Mutational review of a minibinder against a Bacillaceae N-acetyltransferase

The binder covers a largely helical surface of its target, UDP-4-amino-4,6-dideoxy-N-acetyl-beta-L-altrosamine N-acetyltransferase from Bacillaceae. The site takes in the C-terminal helix, a neighboring helix and the adjoining strands and loops, and it mixes aromatic and aliphatic side chains with charges of both signs.

Target sequence: MIQIEDFKLSNLEQKDLNLILAWRNSDRIRSVMNSDETITIEQHTNWFHSLKDDKTKIANLCLYKNKPIGFIQFTNLNKLHRTCEWGFYIGEKTAPRGSGTVLGILALDYLYNELNMRKVSAYVLGFNLISLNYHKKLGFIEEGRLEKQILKNNQFEDLIIFGLFKERWQQYCAFLKKEVIKDFE

The 68-residue minibinder meets this surface with two helices and an acidic C-terminal tail.

Starting sequence: MKKLMELAAEYGAQLAAAIDKVLAKGGEMTTDDREDIQWFAFNHRKVARRVARRLQGLPDNDVDDGDY

Modelled complex:
Amino acid sequence: MIQIEDFKLSNLEQKDLNLILAWRNSDRIRSVMNSDETITIEQHTNWFHSLKDDKTKIANLCLYKNKPIGFIQFTNLNKLHRTCEWGFYIGEKTAPRGSGTVLGILALDYLYNELNMRKVSAYVLGFNLISLNYHKKLGFIEEGRLEKQILKNNQFEDLIIFGLFKERWQQYCAFLKKEVIKDFE
Amino acid sequence: MKKLMELAAEYGAQLAAAIDKVLAKGGEMTTDDREDIQWFAFNHRKVARRVARRLQGLPDNDVDDGDY
Repeated sequence: MIQIEDFKLSNLEQKDLNLILAWRNSDRIRSVMNSDETITIEQHTNWFHSLKDDKTKIANLCLYKNKPIGFIQFTNLNKLHRTCEWGFYIGEKTAPRGSGTVLGILALDYLYNELNMRKVSAYVLGFNLISLNYHKKLGFIEEGRLEKQILKNNQFEDLIIFGLFKERWQQYCAFLKKEVIKDFE
Repeated sequence: MKKLMELAAEYGAQLAAAIDKVLAKGGEMTTDDREDIQWFAFNHRKVARRVARRLQGLPDNDVDDGDY
């Protein structure tokens, strides 16, 4: 039986870069990113080094039983407004079912309780039904739709804007924690 | 299966309570009321479909449940 306690968020380190790059460039992950392009090792390394000096970004791994299974990034952290954006993926195909929900629970608890945010935003391509339903499941509310905003696979796709306030997360998180336990059985 | 059915029942009860709250106010809905009804309805539908598919011997991982 898989438990939420078997998962944790960990700081991103240099040794993790090749794994994350391989995940990001996989067809499964790349197909739902705004850009169709693969990321070069040089771009990826430069991005990683930029995190040291950029207080508006935080990048973590999600570990299951101490093994990396996913990636989570918080961006546009604003201490005045107490807002940020997030984006993530489960990189390992062998990750247990429900791992994305656990990652979301850990990340929301972290951003609200440790980073002292009051609201998180997310941007999702309109054809990405899994991610759209994932955000709805976690309690995100659609705040806008930018019609035909992103050129992807020679088609202009909608970009959906989601938001979630800390107080709304606090109302719903216990239900989701119960659901994760039941989903693993 | 029992745990999945218990979760479906719990979401269903919360959905009913959220609707009853609005009806007790004569049908007036705040933004929070609308969001609660929508959230419990979404999650109730999701879990209830999983129950139904398992009862039919079908995979329940092809329903739109927001799981990665």

Every structure and outcome here comes from computer prediction, not from an assay. Each mutant is compared with its parent, the best design up to that point.

Binder E35, in helix 2, lies against target I141 and forms a salt bridge with target R168. Engineered into the starting design, the E35M mutation is predicted to preserve binding. Methionine touches both residues without pairing charges, which suggests that the salt bridge is dispensable. The parent is unchanged.

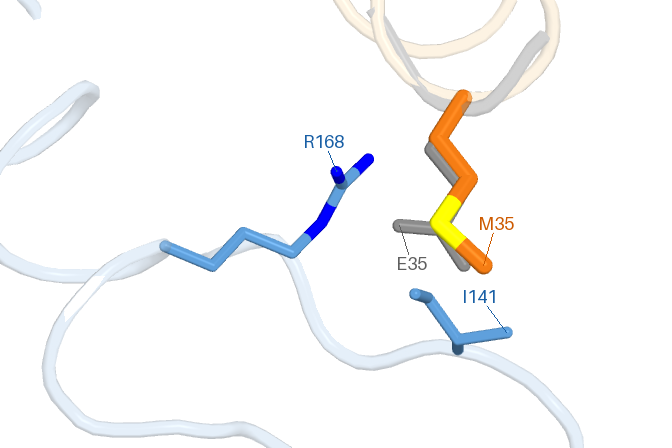
E35M beside target I141 and R168, with the old side chain in gray, the new one in orange and target residues in blue. Dashes in these pictures mark polar contacts in a single prediction; some don't hold up in repeat predictions, and the text doesn't count them.

In the binder's tail, D67 only grazes target G98 through T101 and I130. With D67P, predicted binding holds steady. The proline settles at a different spot, against target V32, while binder K3 trades target K182 and E185 for D183. The rearrangement brings no net benefit, and D67 stays.

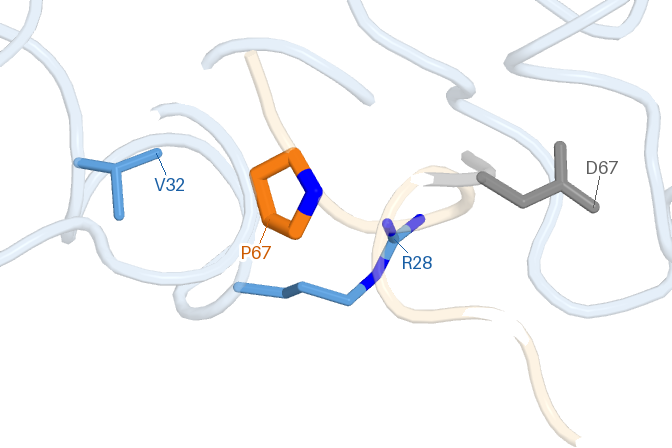
D67P near target R28 and V32, with the old binder laid onto the new pose.

Y68N replaces the binder's terminal tyrosine, which rests on target F88, with a small amide. The computed call is no difference. Asparagine finds no lasting partner, so the aromatic contact appears to contribute little in this parent. The mutation is not kept.

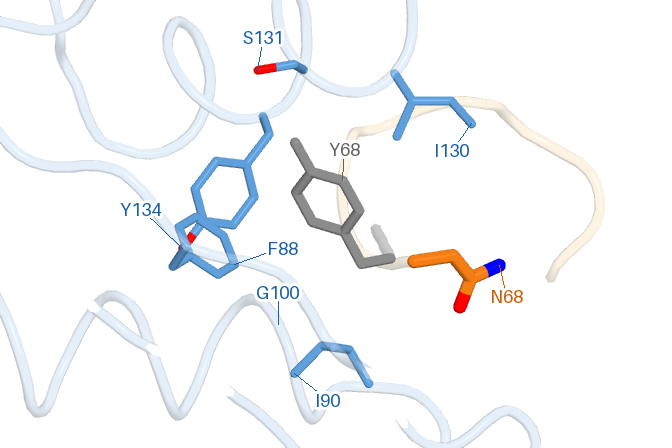
Y68N with target F88, I90, G100, I130, S131 and Y134.

K3Y, Y11G and F40L come together in one mutant. In the parent, K3 touches target K182 and pairs with E185, Y11 lies on target F175, and F40 contacts target Y172 and F175. Adding these mutations is expected to make binding weaker. The mutant cannot be placed reliably on the target, so its contacts are unknown. Removing two rings around F175 and putting glycine in a helix are plausible costs, but no one mutation can be blamed. All three are dropped.

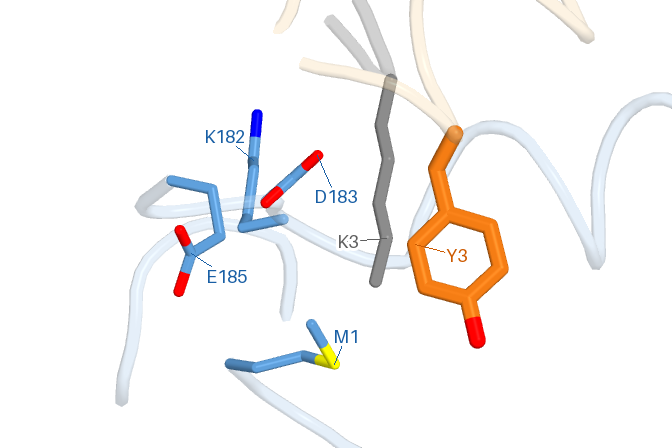
K3Y with target M1, K182, D183 and E185.

Binder W39, in helix 2, hydrogen bonds to the backbone of target K136 and K137 and leans on target Y172, F175 and L176. For the W39F variant, modelled binding improves. Phenylalanine keeps Y172 and L176 and picks up target L138 and G139, while binder N43 now bonds to the backbone of K137 and binder D32 gains a backbone hydrogen bond with target R168. The smaller ring may seat better between the two target helices, with N43 making up for the lost indole donor. This mutant becomes the parent.

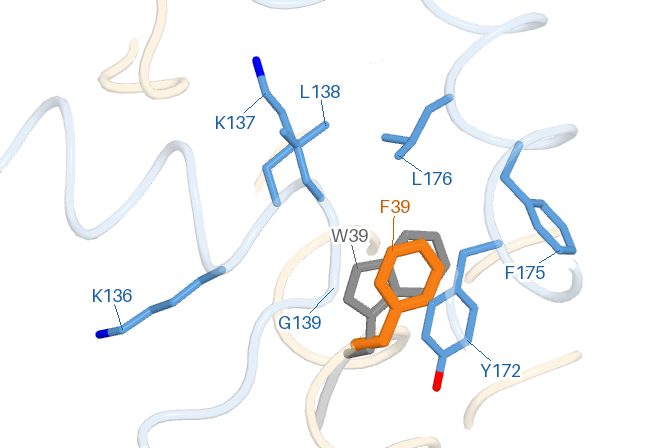
W39F among target K136, K137, L138, G139, Y172, F175 and L176.

On binder helix 1, Y11 rests against target F175. Introduced into the new parent, Y11I is predicted to loosen binding. Isoleucine still reaches F175, but binder E10, Q14 and F40 lose that ring, and binder L7, F39 and N43 meet it instead. A short, branched side chain probably cannot support the packing that the flat tyrosine allows. Y11 is retained.

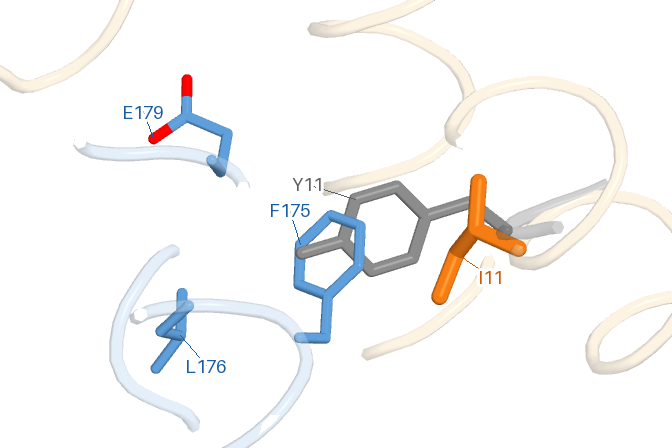
Y11I with target F175, L176 and E179.

Binder K46 runs alongside target K137 and makes a salt bridge with target E179. With K46A, computed binding stays about level. Alanine gives up both contacts, while binder Y68 gains target G100 and Y134. Either the lysine adds little overall or the tail compensates for its loss. The parent keeps K46.

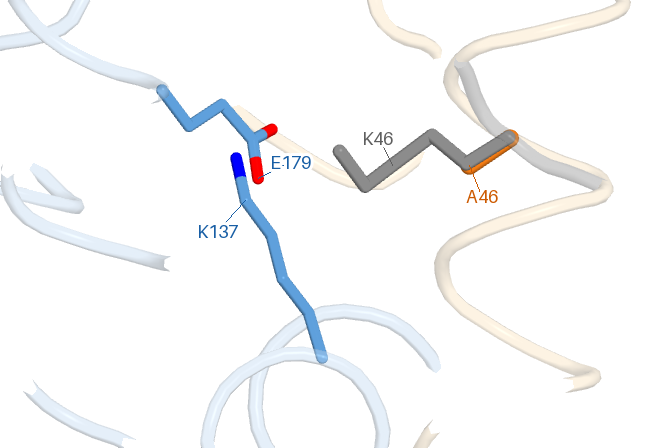
K46A with target K137 and E179.

Another mutant combines L7T, E35H and D65T. Beforehand, binder L7 touches target E179 and F184, binder E35 touches target I141 and pairs with R168, and binder D65 has a salt bridge to target R97 and a backbone hydrogen bond with K137. The predicted call is better. T7 keeps the contact with E179. H35 still lies on I141, hydrogen bonds to R168 and adds a backbone hydrogen bond with target Y172, and T65 tucks against target N133, Y134 and K137. A closer fit of the tail could explain the gain, though the three effects are not separated here. All three mutations are carried forward.

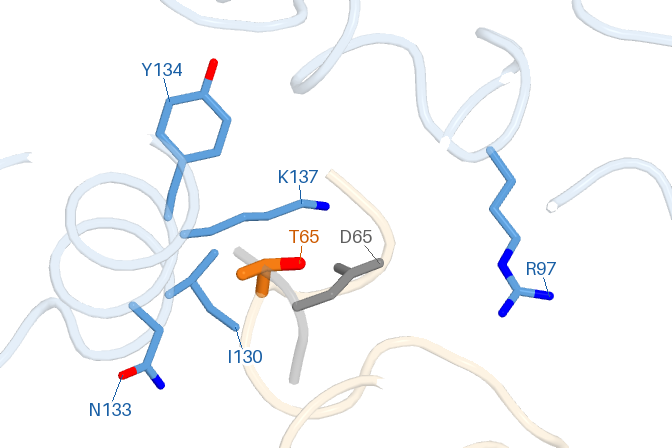
D65T with target R97, I130, N133, Y134 and K137.

F40I, R50Y and D67H also arrive as a group. Binder F40 contacts target Y172 and F175, binder R50 pairs with target D183 close to the like charge of R97, and binder D67 pairs with R97 and bonds backbone to backbone with target G98. Together the mutations are expected to make binding far weaker. I40 has no stable contact and Y50 only brushes R97, although H67 reaches target R97, G98, K137 and F184. Binder H35 and D36 also lose their backbone hydrogen bonds with Y172. A loosened hold on the target's two aromatic rings is a likely cause, but it cannot be assigned to F40I alone. The parent stands.

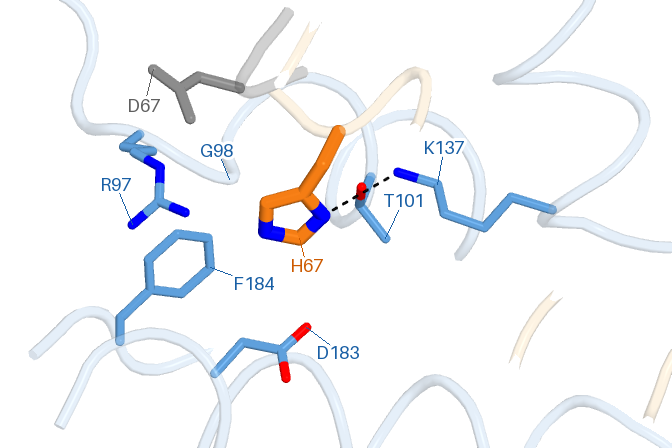
D67H with target R97, G98, T101, K137, D183 and F184.

R50D reverses the charge of the binder arginine that sits near target R97 and pairs with D183. For this variant, predicted binding persists about unchanged. The aspartate pairs with R97, as does binder D62, while binder D64 and T65 no longer pack against target N133. With both signs of charge nearby, position 50 seems able to exchange one partner for the other. R50 remains.

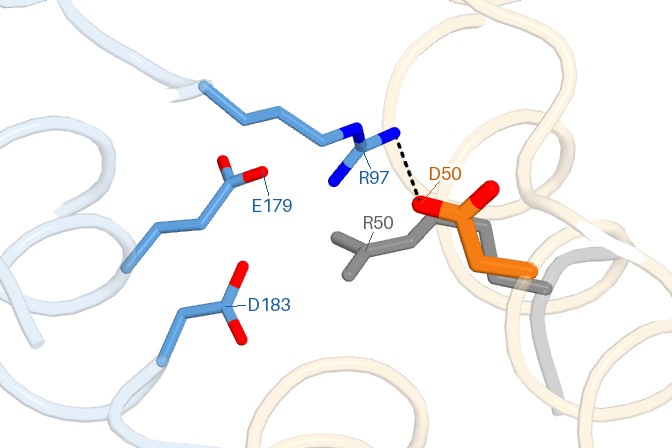
R50D with target R97, E179 and D183.

In the current parent, Y11 both touches target F175 and hydrogen bonds to target E179. Engineered into this design, Y11N loosens modelled binding. Asparagine keeps both interactions, yet binder K3, T7 and E10 lose their packing against target K182, E179 and F175, respectively. The hydrogen bond is apparently not enough, and the ring's bulk may set how helix 1 lies on the target. The mutant is set aside.

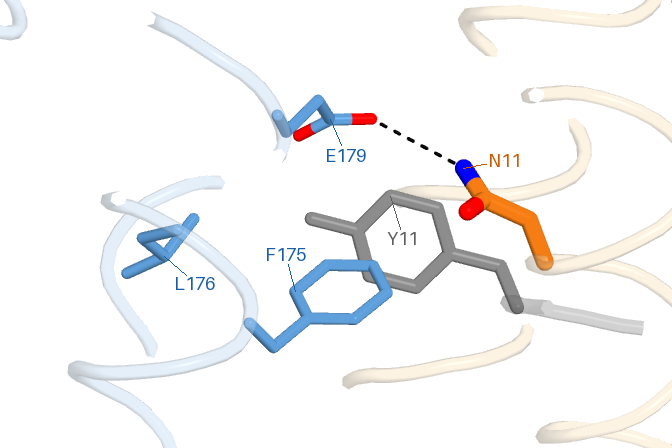
Y11N with target F175, L176 and E179.

D32Q, F39L and T65M alter helix 2 and the tail at once. Binder D32 pairs with target R168, binder F39 sits among target L138, G139, Y172 and L176, and binder T65 rests on target N133, Y134 and K137. With these mutations, predicted binding weakens sharply. No dependable structure of the complex emerges, so contacts cannot explain the result. The lost charge, the lost ring and the longer side chain in the tail could each contribute. None is kept.

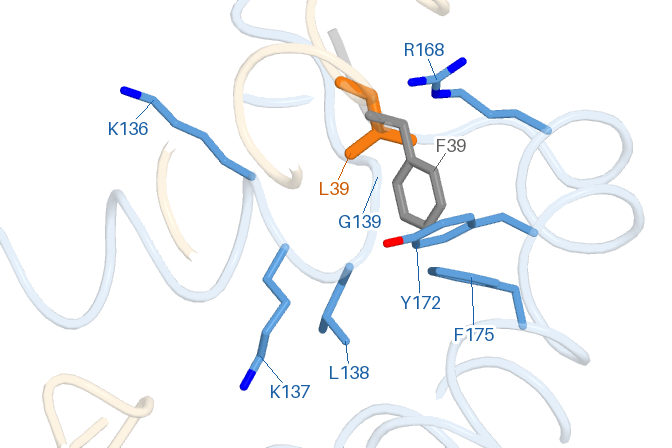
F39L with target K136, K137, L138, G139, R168, Y172 and F175.

K46R keeps the positive charge of the binder lysine that lies against target K137 and pairs with target E179. The computed call is far better. Arginine has the same partners, while binder N43 now packs against K137 and binder R50 adds a salt bridge to E179. These modest changes do not fully explain so large a gain. Since alanine matches lysine in an earlier parent, the benefit probably comes from something beyond charge, such as the reach and multiple hydrogen bond donors of the flat guanidinium group. K46R joins the parent.

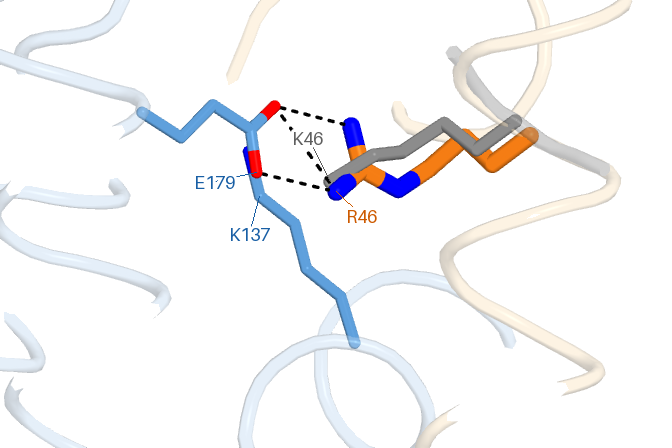
K46R with target K137 and E179.

Binder F42 covers target N133, K136 and K137. Adding F42Q is expected to make binding weaker. Glutamine hydrogen bonds to the backbone of K136 but touches only that residue. Binder F39 also loses target L138, and binder Y68 loses its backbone bond with target G100. The ring probably suits the hydrocarbon stems of the two lysines better than a narrow polar side chain does. F42 stays.

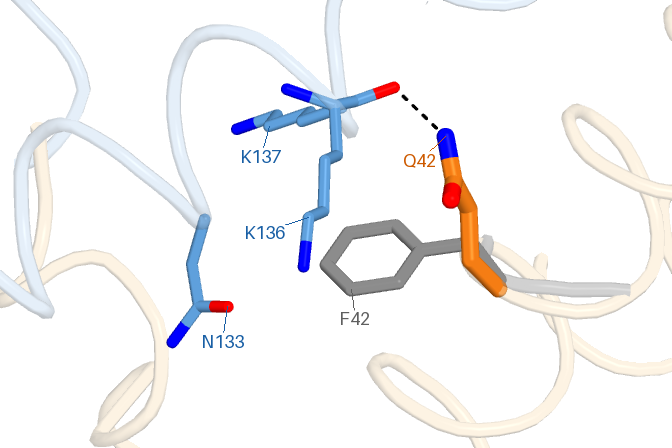
F42Q with target N133, K136 and K137.

Y11K puts a positive charge where the binder tyrosine touches target F175 and hydrogen bonds to target E179. For this variant, modelled binding deteriorates greatly. Lysine forms a salt bridge with E179 but leaves F175, as does binder E10. Binder T7 loses E179, and binder H35 loses its backbone bond with target Y172. Taken with the isoleucine and asparagine mutants, this points to a need for the ring that a charge pair cannot meet. The parent keeps its tyrosine.

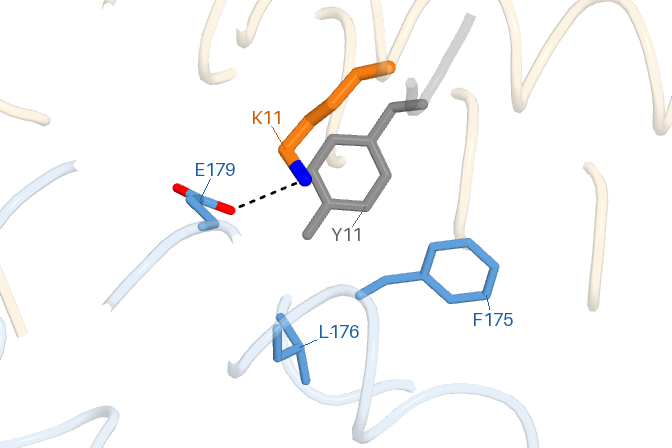
Y11K with target F175, L176 and E179.

Binder V47 is only just within reach of target E179. Built into the parent, V47F is predicted to loosen binding. The ring does contact target E179 and F184, but the contacts of binder N43 with target K137 and binder R50 with E179 disappear, and binder D62 approaches the like charge of E179. Both lost contacts arrive with K46R, so the added bulk may disturb that polar network. V47 is retained.

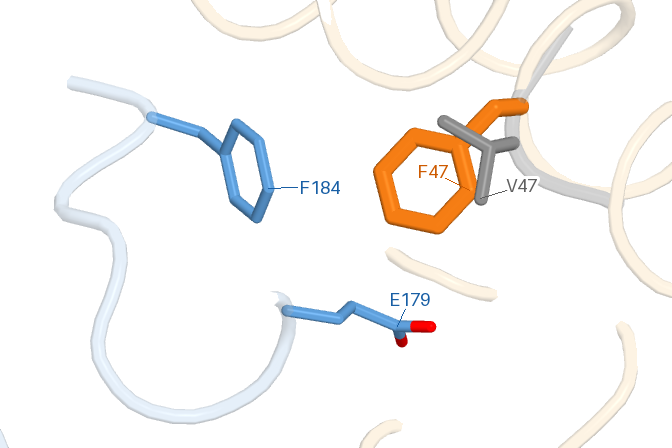
V47F with target E179 and F184.

Binder H35 lies on target I141 and R168, with a hydrogen bond to R168 and a backbone hydrogen bond with target Y172. With H35Q, predicted binding holds steady. Glutamine reproduces the packing and the bond to R168, and losing the Y172 bond and the contact of binder F39 with target L138 seems to cost little. The parent is unchanged.

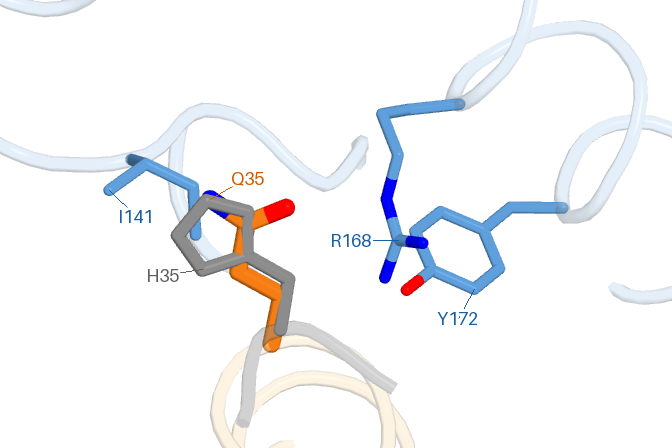
H35Q with target I141, R168 and Y172.

H35D replaces the same binder histidine, beside target I141, R168 and Y172, with an acid. The computed call is no difference. Aspartate touches I141 and restores a salt bridge to R168. As with E35M, the position appears indifferent to charge among side chains that reach these two residues. H35 stays.

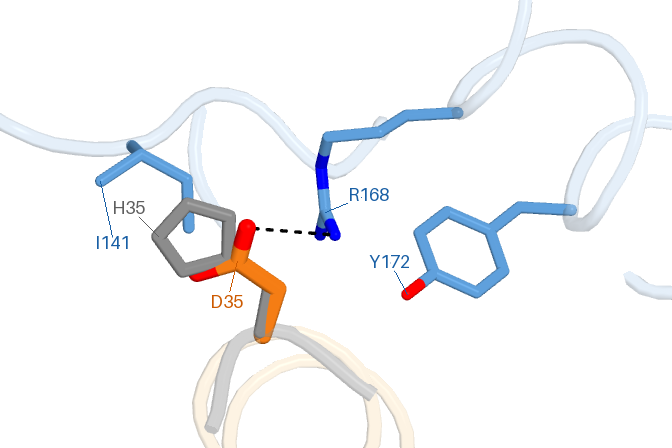
H35D with target I141, R168 and Y172.

The best design overall is the K46R mutant, which carries L7T, E35H, W39F, K46R and D65T. It is predicted to bind far better than the start, and its interface is modelled with confidence.

Final sequence: MKKLMETAAEYGAQLAAAIDKVLAKGGEMTTDDRHDIQFFAFNHRRVARRVARRLQGLPDNDVDTGDY

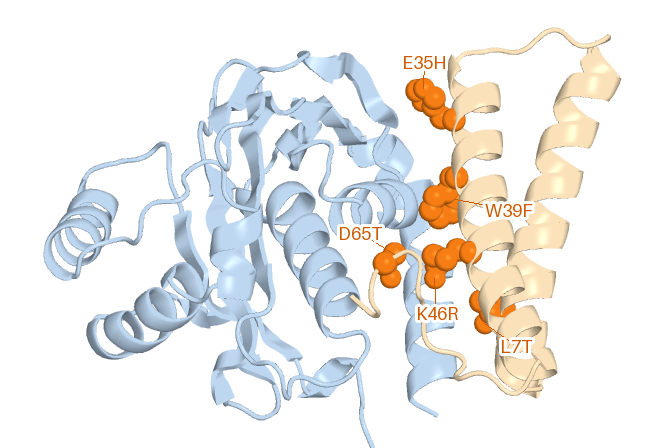
The final complex, with the target in pale blue, the binder in pale orange and the side chains that differ from the start as orange spheres.

Against this target, the predictions favor a group of aromatic binder side chains bordered by charged ones. Binder position 39 does better with phenylalanine than tryptophan among target L138, G139, Y172 and L176. Position 11 prefers tyrosine, against target F175 and E179, to every replacement tried, and position 42 prefers phenylalanine to glutamine across target N133, K136 and K137. Binder F40, on target Y172 and F175, is worth keeping too, although it is only ever mutated alongside other residues. Beside these rings, arginine is strongly favored at binder position 46, between target K137 and E179, with valine rather than a large ring at 47.

Binder T7, H35 and T65 are favored as a set. There appears to be latitude at binder position 35, in the sign of the charge at 50 and, at least in the starting design, at 67 and 68. The predictions argue against trading the central rings for small or polar side chains, crowding the region around target E179, and accepting a new salt bridge or hydrogen bond at the price of the packing at binder positions 11 and 42.